# Fitting a nanobody to an arginine-rich face of ribonuclease P protein

An arginine-rich surface poses an awkward chemical problem. Each arginine ends in a positive charge that needs water or a polar partner, yet its long stem can also lie against oily groups. On the ribonuclease P protein component from Chloroflexus aurantiacus, such residues surround a strand and a neighbouring helix, and a binder has to accommodate both charge and shape.

Nothing here is tested in an assay: all structures and effects on binding are a model's predictions.

Target sequence: MRRAYRLRRPEQFRRVRQEGRTFTSPWLILTVAPARRRTLRCGFVVSRRVGGAVQRNRARRRVREAVRLLLPRLTAGYDMVFTIRTPEVIDAPFTQLQDDITALLRQACLLPAPTNETVSPVSDTPLPQHERGSQ

Starting nanobody: QVQLAETGGGLVQPGGARTLSCAASESIANFDMHGWYRQAPGKPRELVAEIESDGTTNYGDSLKGRFTISRDNAANTVNLQMNNLAPEDTALYYCNALRVGDDYFVLYWGQGTQVTVSS

Predicted structure:
Amino acid sequence: MRRAYRLRRPEQFRRVRQEGRTFTSPWLILTVAPARRRTLRCGFVVSRRVGGAVQRNRARRRVREAVRLLLPRLTAGYDMVFTIRTPEVIDAPFTQLQDDITALLRQACLLPAPTNETVSPVSDTPLPQHERGSQ
Amino acid sequence: QVQLAETGGGLVQPGGARTLSCAASESIANFDMHGWYRQAPGKPRELVAEIESDGTTNYGDSLKGRFTISRDNAANTVNLQMNNLAPEDTALYYCNALRVGDDYFVLYWGQGTQVTVSS
């Protein structure tokens, strides 16, 4: 089947739903399951309560694009499903949608914190400087 | 399953040049985008270059036009030409490839190849 590389097969979605951990935001449900290999697979499901086919396709495209922009920053080795359950996704400002998805991915520990400065173990610069090694 | 393999890393002198290659286990034409990323110790992973299926490229801000991404369809590789290398370019370099469907996408990463620029 030409669509063998898509994550929409029921068996693949069923595994994520059965084995995965669930995280919730005002607009989305994220379900995440471990995968082997250095891959990330993201599937998108839209509830009928969002609307008709046109509305559901629009919601899917908006969420998919927001996730796509974050993909290179995500931790690999996971399959995930984003479930869109509210029509508010259709008309929300794109930046708010991005913020919601970012927060959700951080809850799932798939996206690092937004700044490097808080990660450094550096105690504040002490007055005396260490001797500089050559190099 | 799709696998990516980087080659071309190693030790290089400052000012030198090097080409990294990302080989794929299936045709590179099957992907919507390829990218090269790097991670130096203690730093976050950063974009080096990406190339879309239509040939559109994008480069990381700090590279000053020294790096070029290209596809080699005959070799089935996505290559990164690096020129005028400096110690700051020392990092583990990763390639990736993205496949996009109507209701999903898949991102694949390689294992990485080390580039070390030493005096």

Numbering runs sequentially along each chain, not by an antibody scheme. Edits are always in the binder, and each design is compared with the working design, the best so far.

## The CDR3 loop along the target's strand

What happens with L to I at position 107? This leucine in the binder's third loop, CDR3, shares a backbone hydrogen bond with target L40 and rests against L40 and L71.

Result: The design is far less likely to bind, by the model, which cannot place it reliably. Isoleucine is just as oily but branches nearer the backbone, so shape probably matters here. Leucine stays.

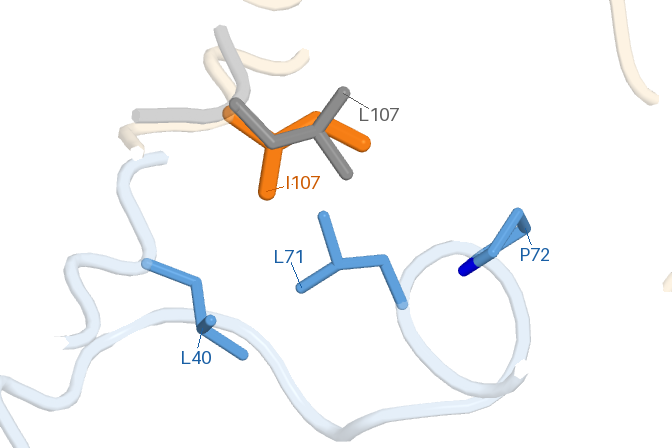
L to I at position 107 beside target L40, L71 and P72, with the old side chain gray, the new one orange and target residues blue. Each close-up shows one of several predicted models, with close polar atoms joined by dashes; a bond that most other predictions lack is treated as absent in the text.

What about D to K at position 103, reversing the charge of a residue whose backbone pairs with target F44?

Result: Predicted binding becomes far less likely, and the edit is dropped. The binder docks differently, with the lysine only grazing target T22, T24 and I29. Added positive charge may be unwelcome among the arginines.

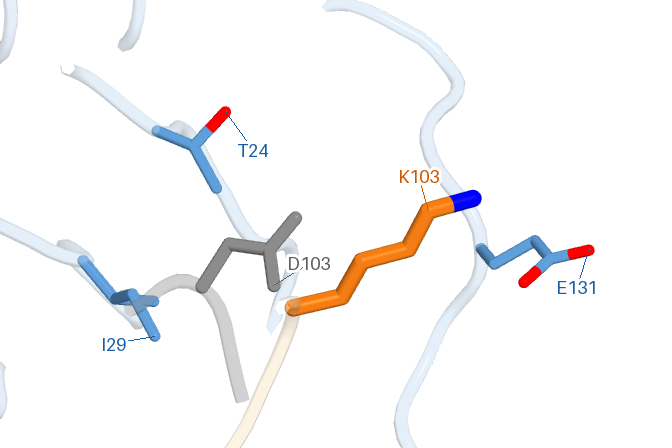
D to K at position 103 near target T24, I29 and E131, with the old binder laid onto the new pose.

How does Y to R at position 108 fare, where the tyrosine lies against target T39?

Result: By the model, this design is less likely to bind. The arginine forms hydrogen bonds to target T39 and the backbone of R37, but also presses close to R38. Repulsion between the like charges may outweigh the new bonds, and tyrosine is kept.

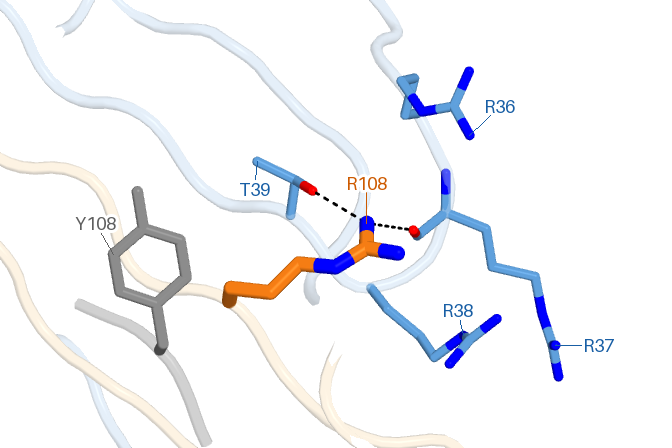
Y to R at position 108 with target R36, R37, R38 and T39.

What follows from D to T at position 102 with Y to S at position 104? The aspartate's backbone bonds to target R64, and the tyrosine touches target Y5, R6 and L7.

Result: The model rates binding far less likely and settles on no dependable arrangement. A negative charge and an aromatic ring disappear together, so neither loss can be singled out. Both edits are discarded.

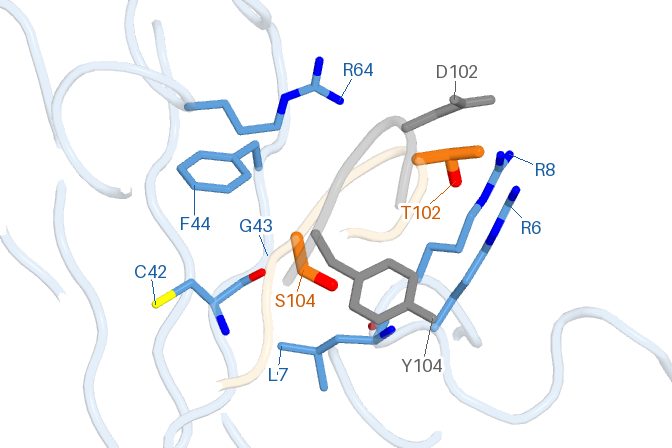
D to T at position 102 and Y to S at position 104, laid onto the earlier pose near target R6, L7, F44 and R64.

And if Y to S at position 104 comes with L to M at position 98? Besides the tyrosine's contacts with target Y5, R6 and L7, this involves a leucine leaning on target R68.

Result: This pair is also far less likely to bind, by the model, and is set aside with its placement uncertain. The shared serine is a suspect, being small and polar, but it is never tested alone.

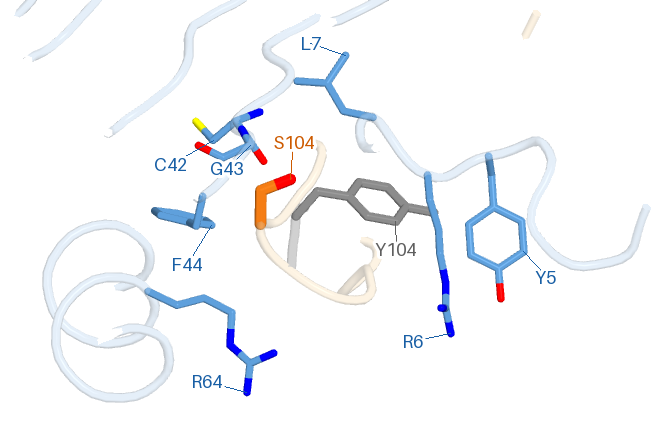
Y to S at position 104, laid onto the earlier pose near target Y5, R6 and L7.

What comes of R to K at position 99 with L to V at position 107? The arginine contacts target Y5, while the leucine meets target L40 and L71.

Result: The predicted chance of binding falls steeply, with no trustworthy complex. Valine branches early, like isoleucine, which may be the trouble, although the lysine could contribute. Neither is kept.

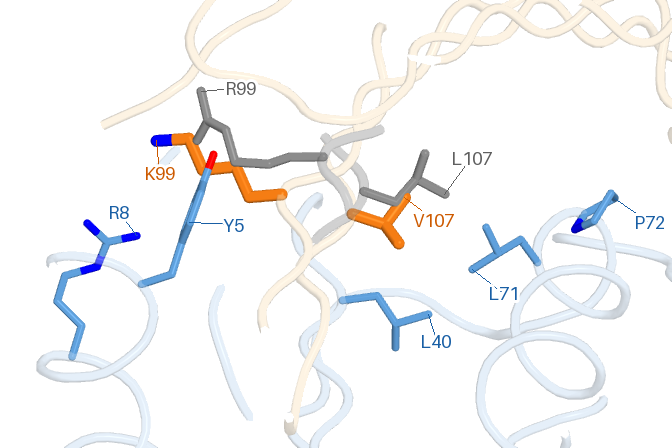
R to K at position 99 and L to V at position 107, with target Y5, L40 and L71.

## Between the target's strand and helix

What does F to H at position 105 do? The phenylalanine pairs its backbone with target C42 and nestles among C42, F44, R64, V67, R68 and L71.

Result: The design is much less likely to bind, by the model, and has no convincing placement. Histidine keeps a ring but brings polar nitrogens, which probably suit this largely oily pocket poorly. Phenylalanine remains for now.

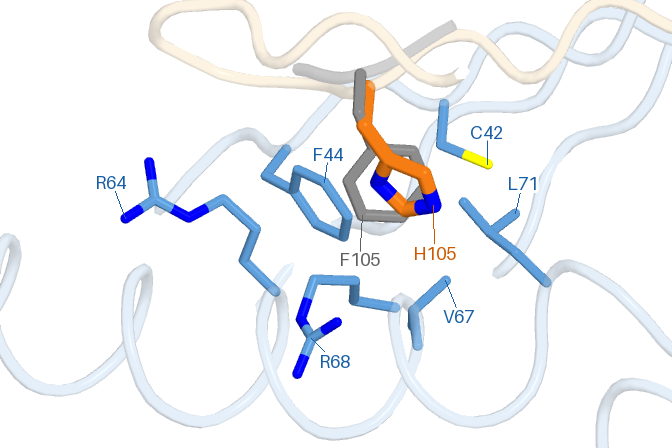
F to H at position 105, laid onto the earlier pose among target F44, R64, V67, R68 and L71.

How about L to W at position 107, a larger side chain where leucine touches target L40 and L71?

Result: Binding is predicted to be far less likely, so the edit is left behind. The model cannot dock the design with confidence, and the double ring may be too bulky for the space.

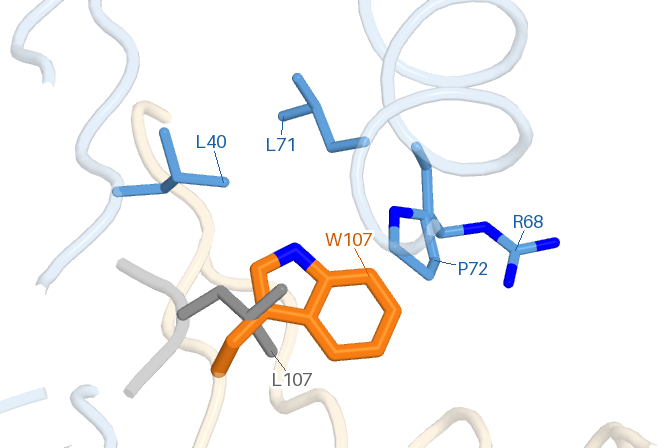
L to W at position 107 near target L40, R68, L71 and P72.

What of Y to K at position 104 with F to I at position 105? The tyrosine meets target Y5, R6 and L7, and the phenylalanine fills the pocket by target F44 and V67.

Result: By the model, the design is far less likely to bind and is not retained. It lands in another orientation, the lysine brushing target I29 while the isoleucine touches T83 and bonds through its backbone to R17. Either the added charge or the altered branching could be responsible.

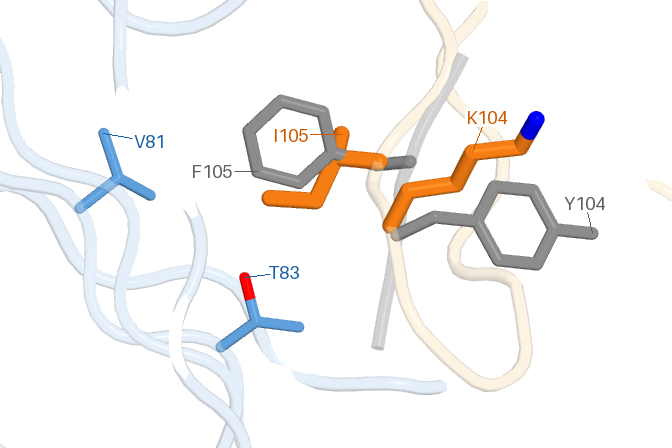
Y to K at position 104 and F to I at position 105 near target V81 and T83, with the old binder laid onto the new pose.

What happens with Y to V at position 104 alone, removing the ring that touches target Y5, R6 and L7?

Result: The design is about as likely to bind as before, by the model, and the working design stands. Valine contacts target R6, L7 and C42. Binder D103 gains a salt bridge to target R60, while binder D102 loses its bond to R64. The ring appears dispensable when a small hydrophobic group replaces it.

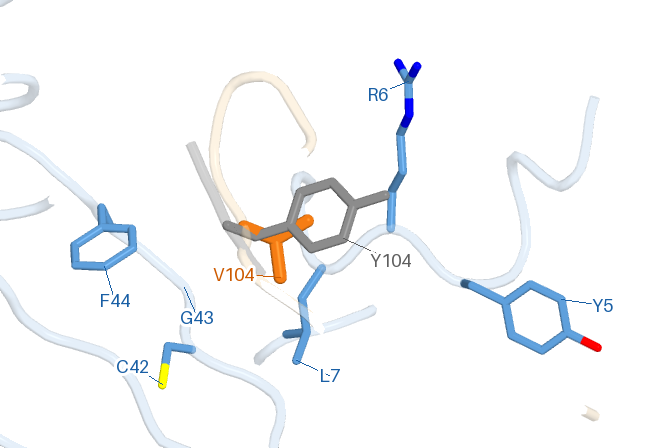
Y to V at position 104 with target Y5, R6, L7 and C42.

What about L to G at position 107, deleting the side chain that rests on target L40 and L71?

Result: The model finds binding far less likely, and leucine is retained. The backbone bond to target L40 survives, but the side-chain contacts vanish, the binder moves, and its F105 loses touch with target L71. Backbone pairing alone seems insufficient here.

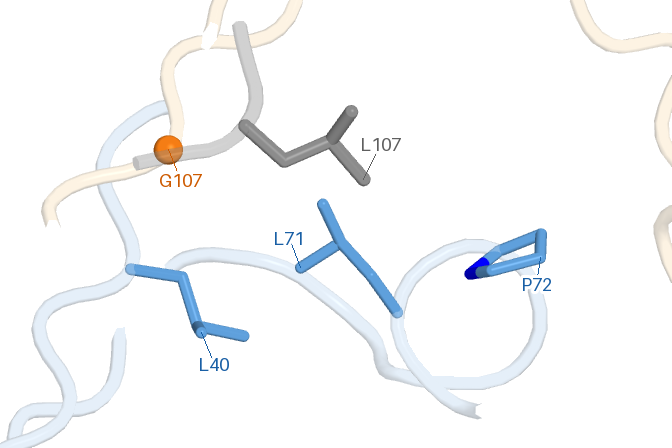
L to G at position 107 beside target L40, L71 and P72.

How do F to E at position 105 and L to R at position 107 fare? Both old residues pair with the target's strand and touch its L71.

Result: Together they make the design far less likely to bind, by the model, with no reliable docking. Burying charges in hydrophobic sites is probably costly, even with arginines nearby to attract the glutamate. Both are dropped.

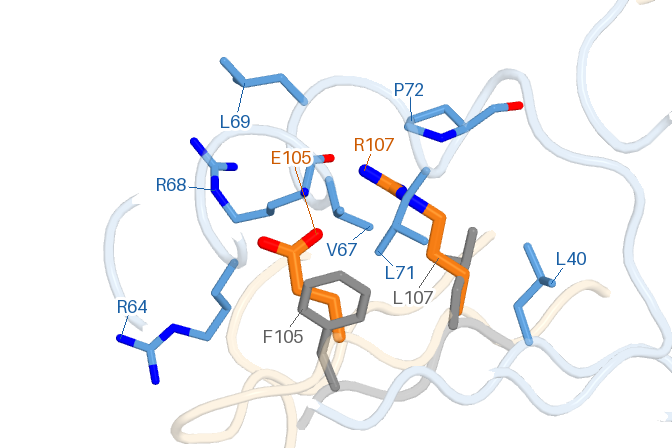
F to E at position 105 and L to R at position 107, laid onto the earlier pose near target L40, R64, R68 and L71.

## Around the target's N-terminus

What does R to L at position 99 do, where the arginine lies against target Y5?

Result: This design is more likely to bind, by the model, and becomes the working design. Leucine touches the same tyrosine. It plausibly helps by preserving that contact while removing a positive charge near an arginine-rich surface.

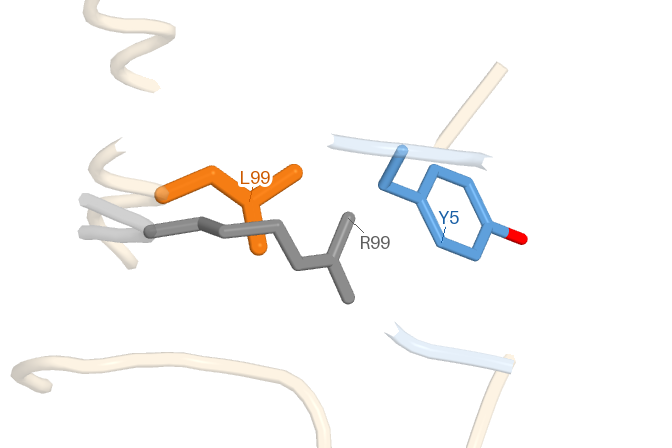
R to L at position 99 beside target Y5.

With L99 in place, what follows from F to I at position 31 and D to A at position 103? The phenylalanine, in the first loop, CDR1, only skims target R2, and the aspartate's backbone pairs with target F44.

Result: Predicted binding is less likely, and neither edit is carried forward. The isoleucine has no consistent target contact, while alanine keeps the backbone bond. The binder shifts and its Q1 leaves target R36. Losing the negative charge may matter, but the two effects cannot be separated.

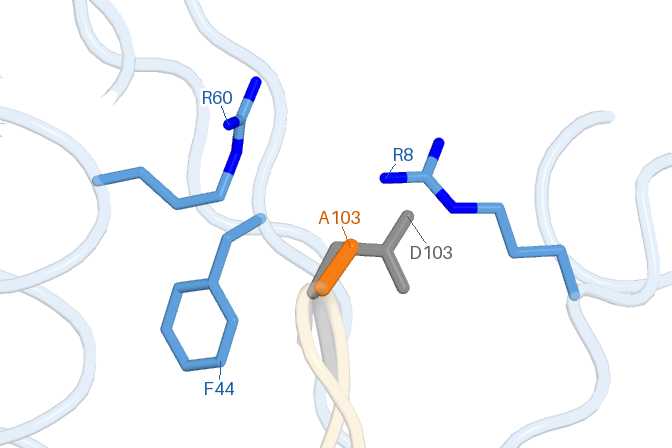
D to A at position 103 near target R8, F44 and R60.

What about A to I at position 29, another CDR1 residue in faint contact with target R2?

Result: The model makes this design less likely to bind, so alanine stays. The isoleucine forms no lasting contact with the target, and the contacts do not explain the decline.

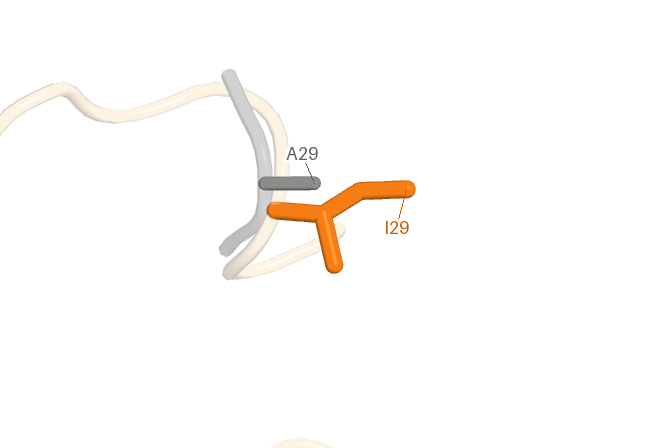
A to I at position 29, with no target residue close enough to be drawn.

## The middle of CDR3

What comes of Y to Q at position 104 with F to E at position 105? The tyrosine now touches target Y5 and R6 and bonds to R6's backbone, while the phenylalanine sits among target F44, R64, V67, R68 and L71.

Result: The design is far less likely to bind, by the model, and its placement is unresolved. A charge in the oily pocket is again a plausible cause, though glutamine may share the blame. The working design is unchanged.

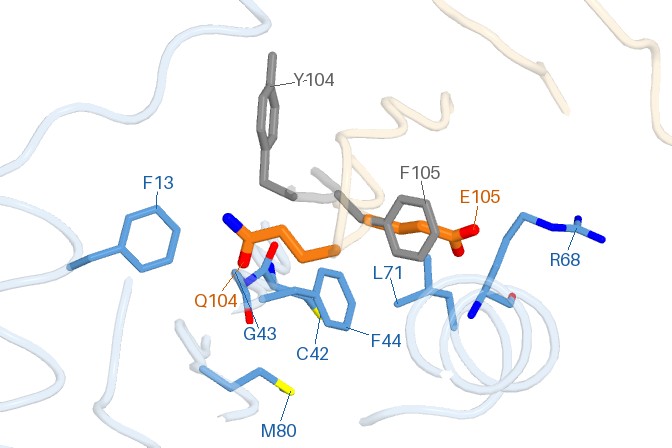
Y to Q at position 104 and F to E at position 105, laid onto the earlier pose near target C42, F44, R68 and L71.

What happens with G to F at position 101 and Y to L at position 104? The glycine's backbone bonds to target R64, and the tyrosine lies against target Y5 and R6.

Result: Binding becomes more likely, by the model, and both edits join the working design. F101 keeps the backbone bond and adds contacts with target R2, Y5 and R6. The binder settles differently, its L104 touching target R9 and its V100 backbone bonding to R2. The new ring may take over the tyrosine's role, but neither edit can be credited alone.

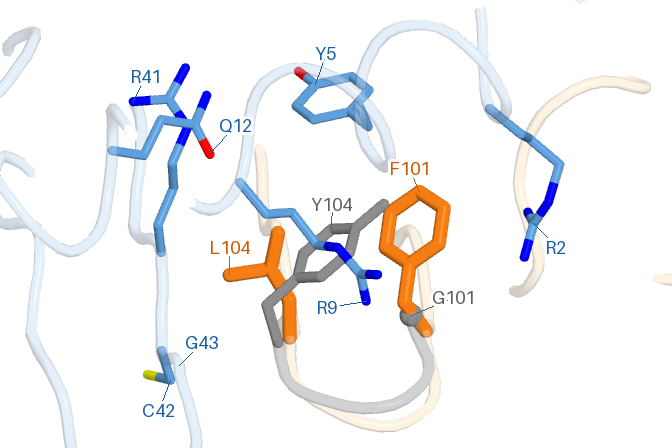
G to F at position 101 and Y to L at position 104, with target R2, Y5, R9 and C42.

And F to L at position 105, where the ring contacts target C42, F44, R64, V67, R68 and L71?

Result: The model judges this design more likely to bind, and it is kept. Leucine retains the backbone bond to target C42 and touches all the other pocket residues. Binder L98 trades target L71 for R68, while binder V100 gains contact with R64 and W109 with R38. A smaller hydrophobic side chain may let the loop seat more comfortably.

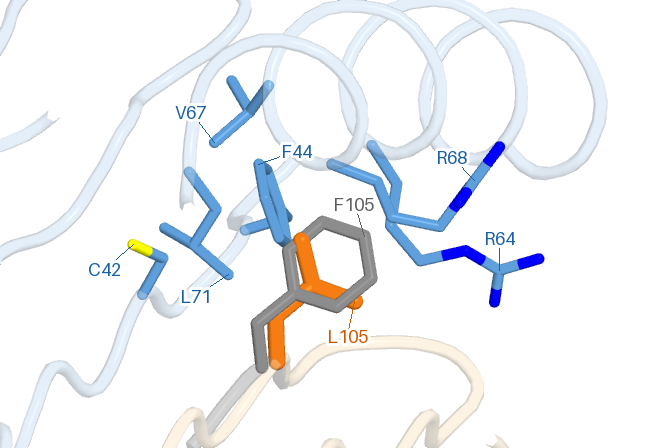
F to L at position 105 among target C42, F44, R64, V67, R68 and L71.

## The whole interface

The best design overall carries L99, F101, L104 and L105. It is far more likely to bind than the starting nanobody, by the model, and its interface is predicted with confidence.

Final sequence: QVQLAETGGGLVQPGGARTLSCAASESIANFDMHGWYRQAPGKPRELVAEIESDGTTNYGDSLKGRFTISRDNAANTVNLQMNNLAPEDTALYYCNALLVFDDLLVLYWGQGTQVTVSS

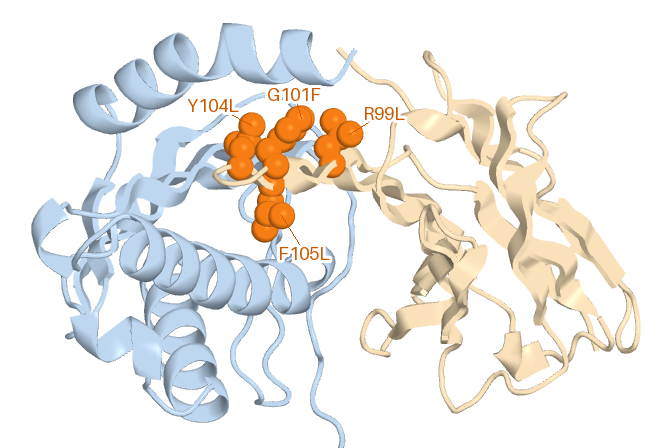
The final complex, with the target pale blue, the binder pale orange and side chains that differ from the start as orange spheres.

What does this target want from a binder? The predictions favor an extended strand, with binder positions 103, 105, 107 and 109 pairing backbones with target F44, C42, L40 and R38. Two side chains appear to anchor it. Position 105 does best with leucine and accepts phenylalanine, while position 107 favors leucine over every smaller, larger or differently branched replacement tried.

Near the target's N-terminus, the predictions favor leucine at binder position 99 and the pairing of F101 with L104, although position 104 also tolerates tyrosine or valine. They support keeping Y108 and D103, which in the final design forms a salt bridge with target R9. They argue against added positive charge in CDR3, polar or charged groups in the two anchor sites, and extra bulk at binder position 29.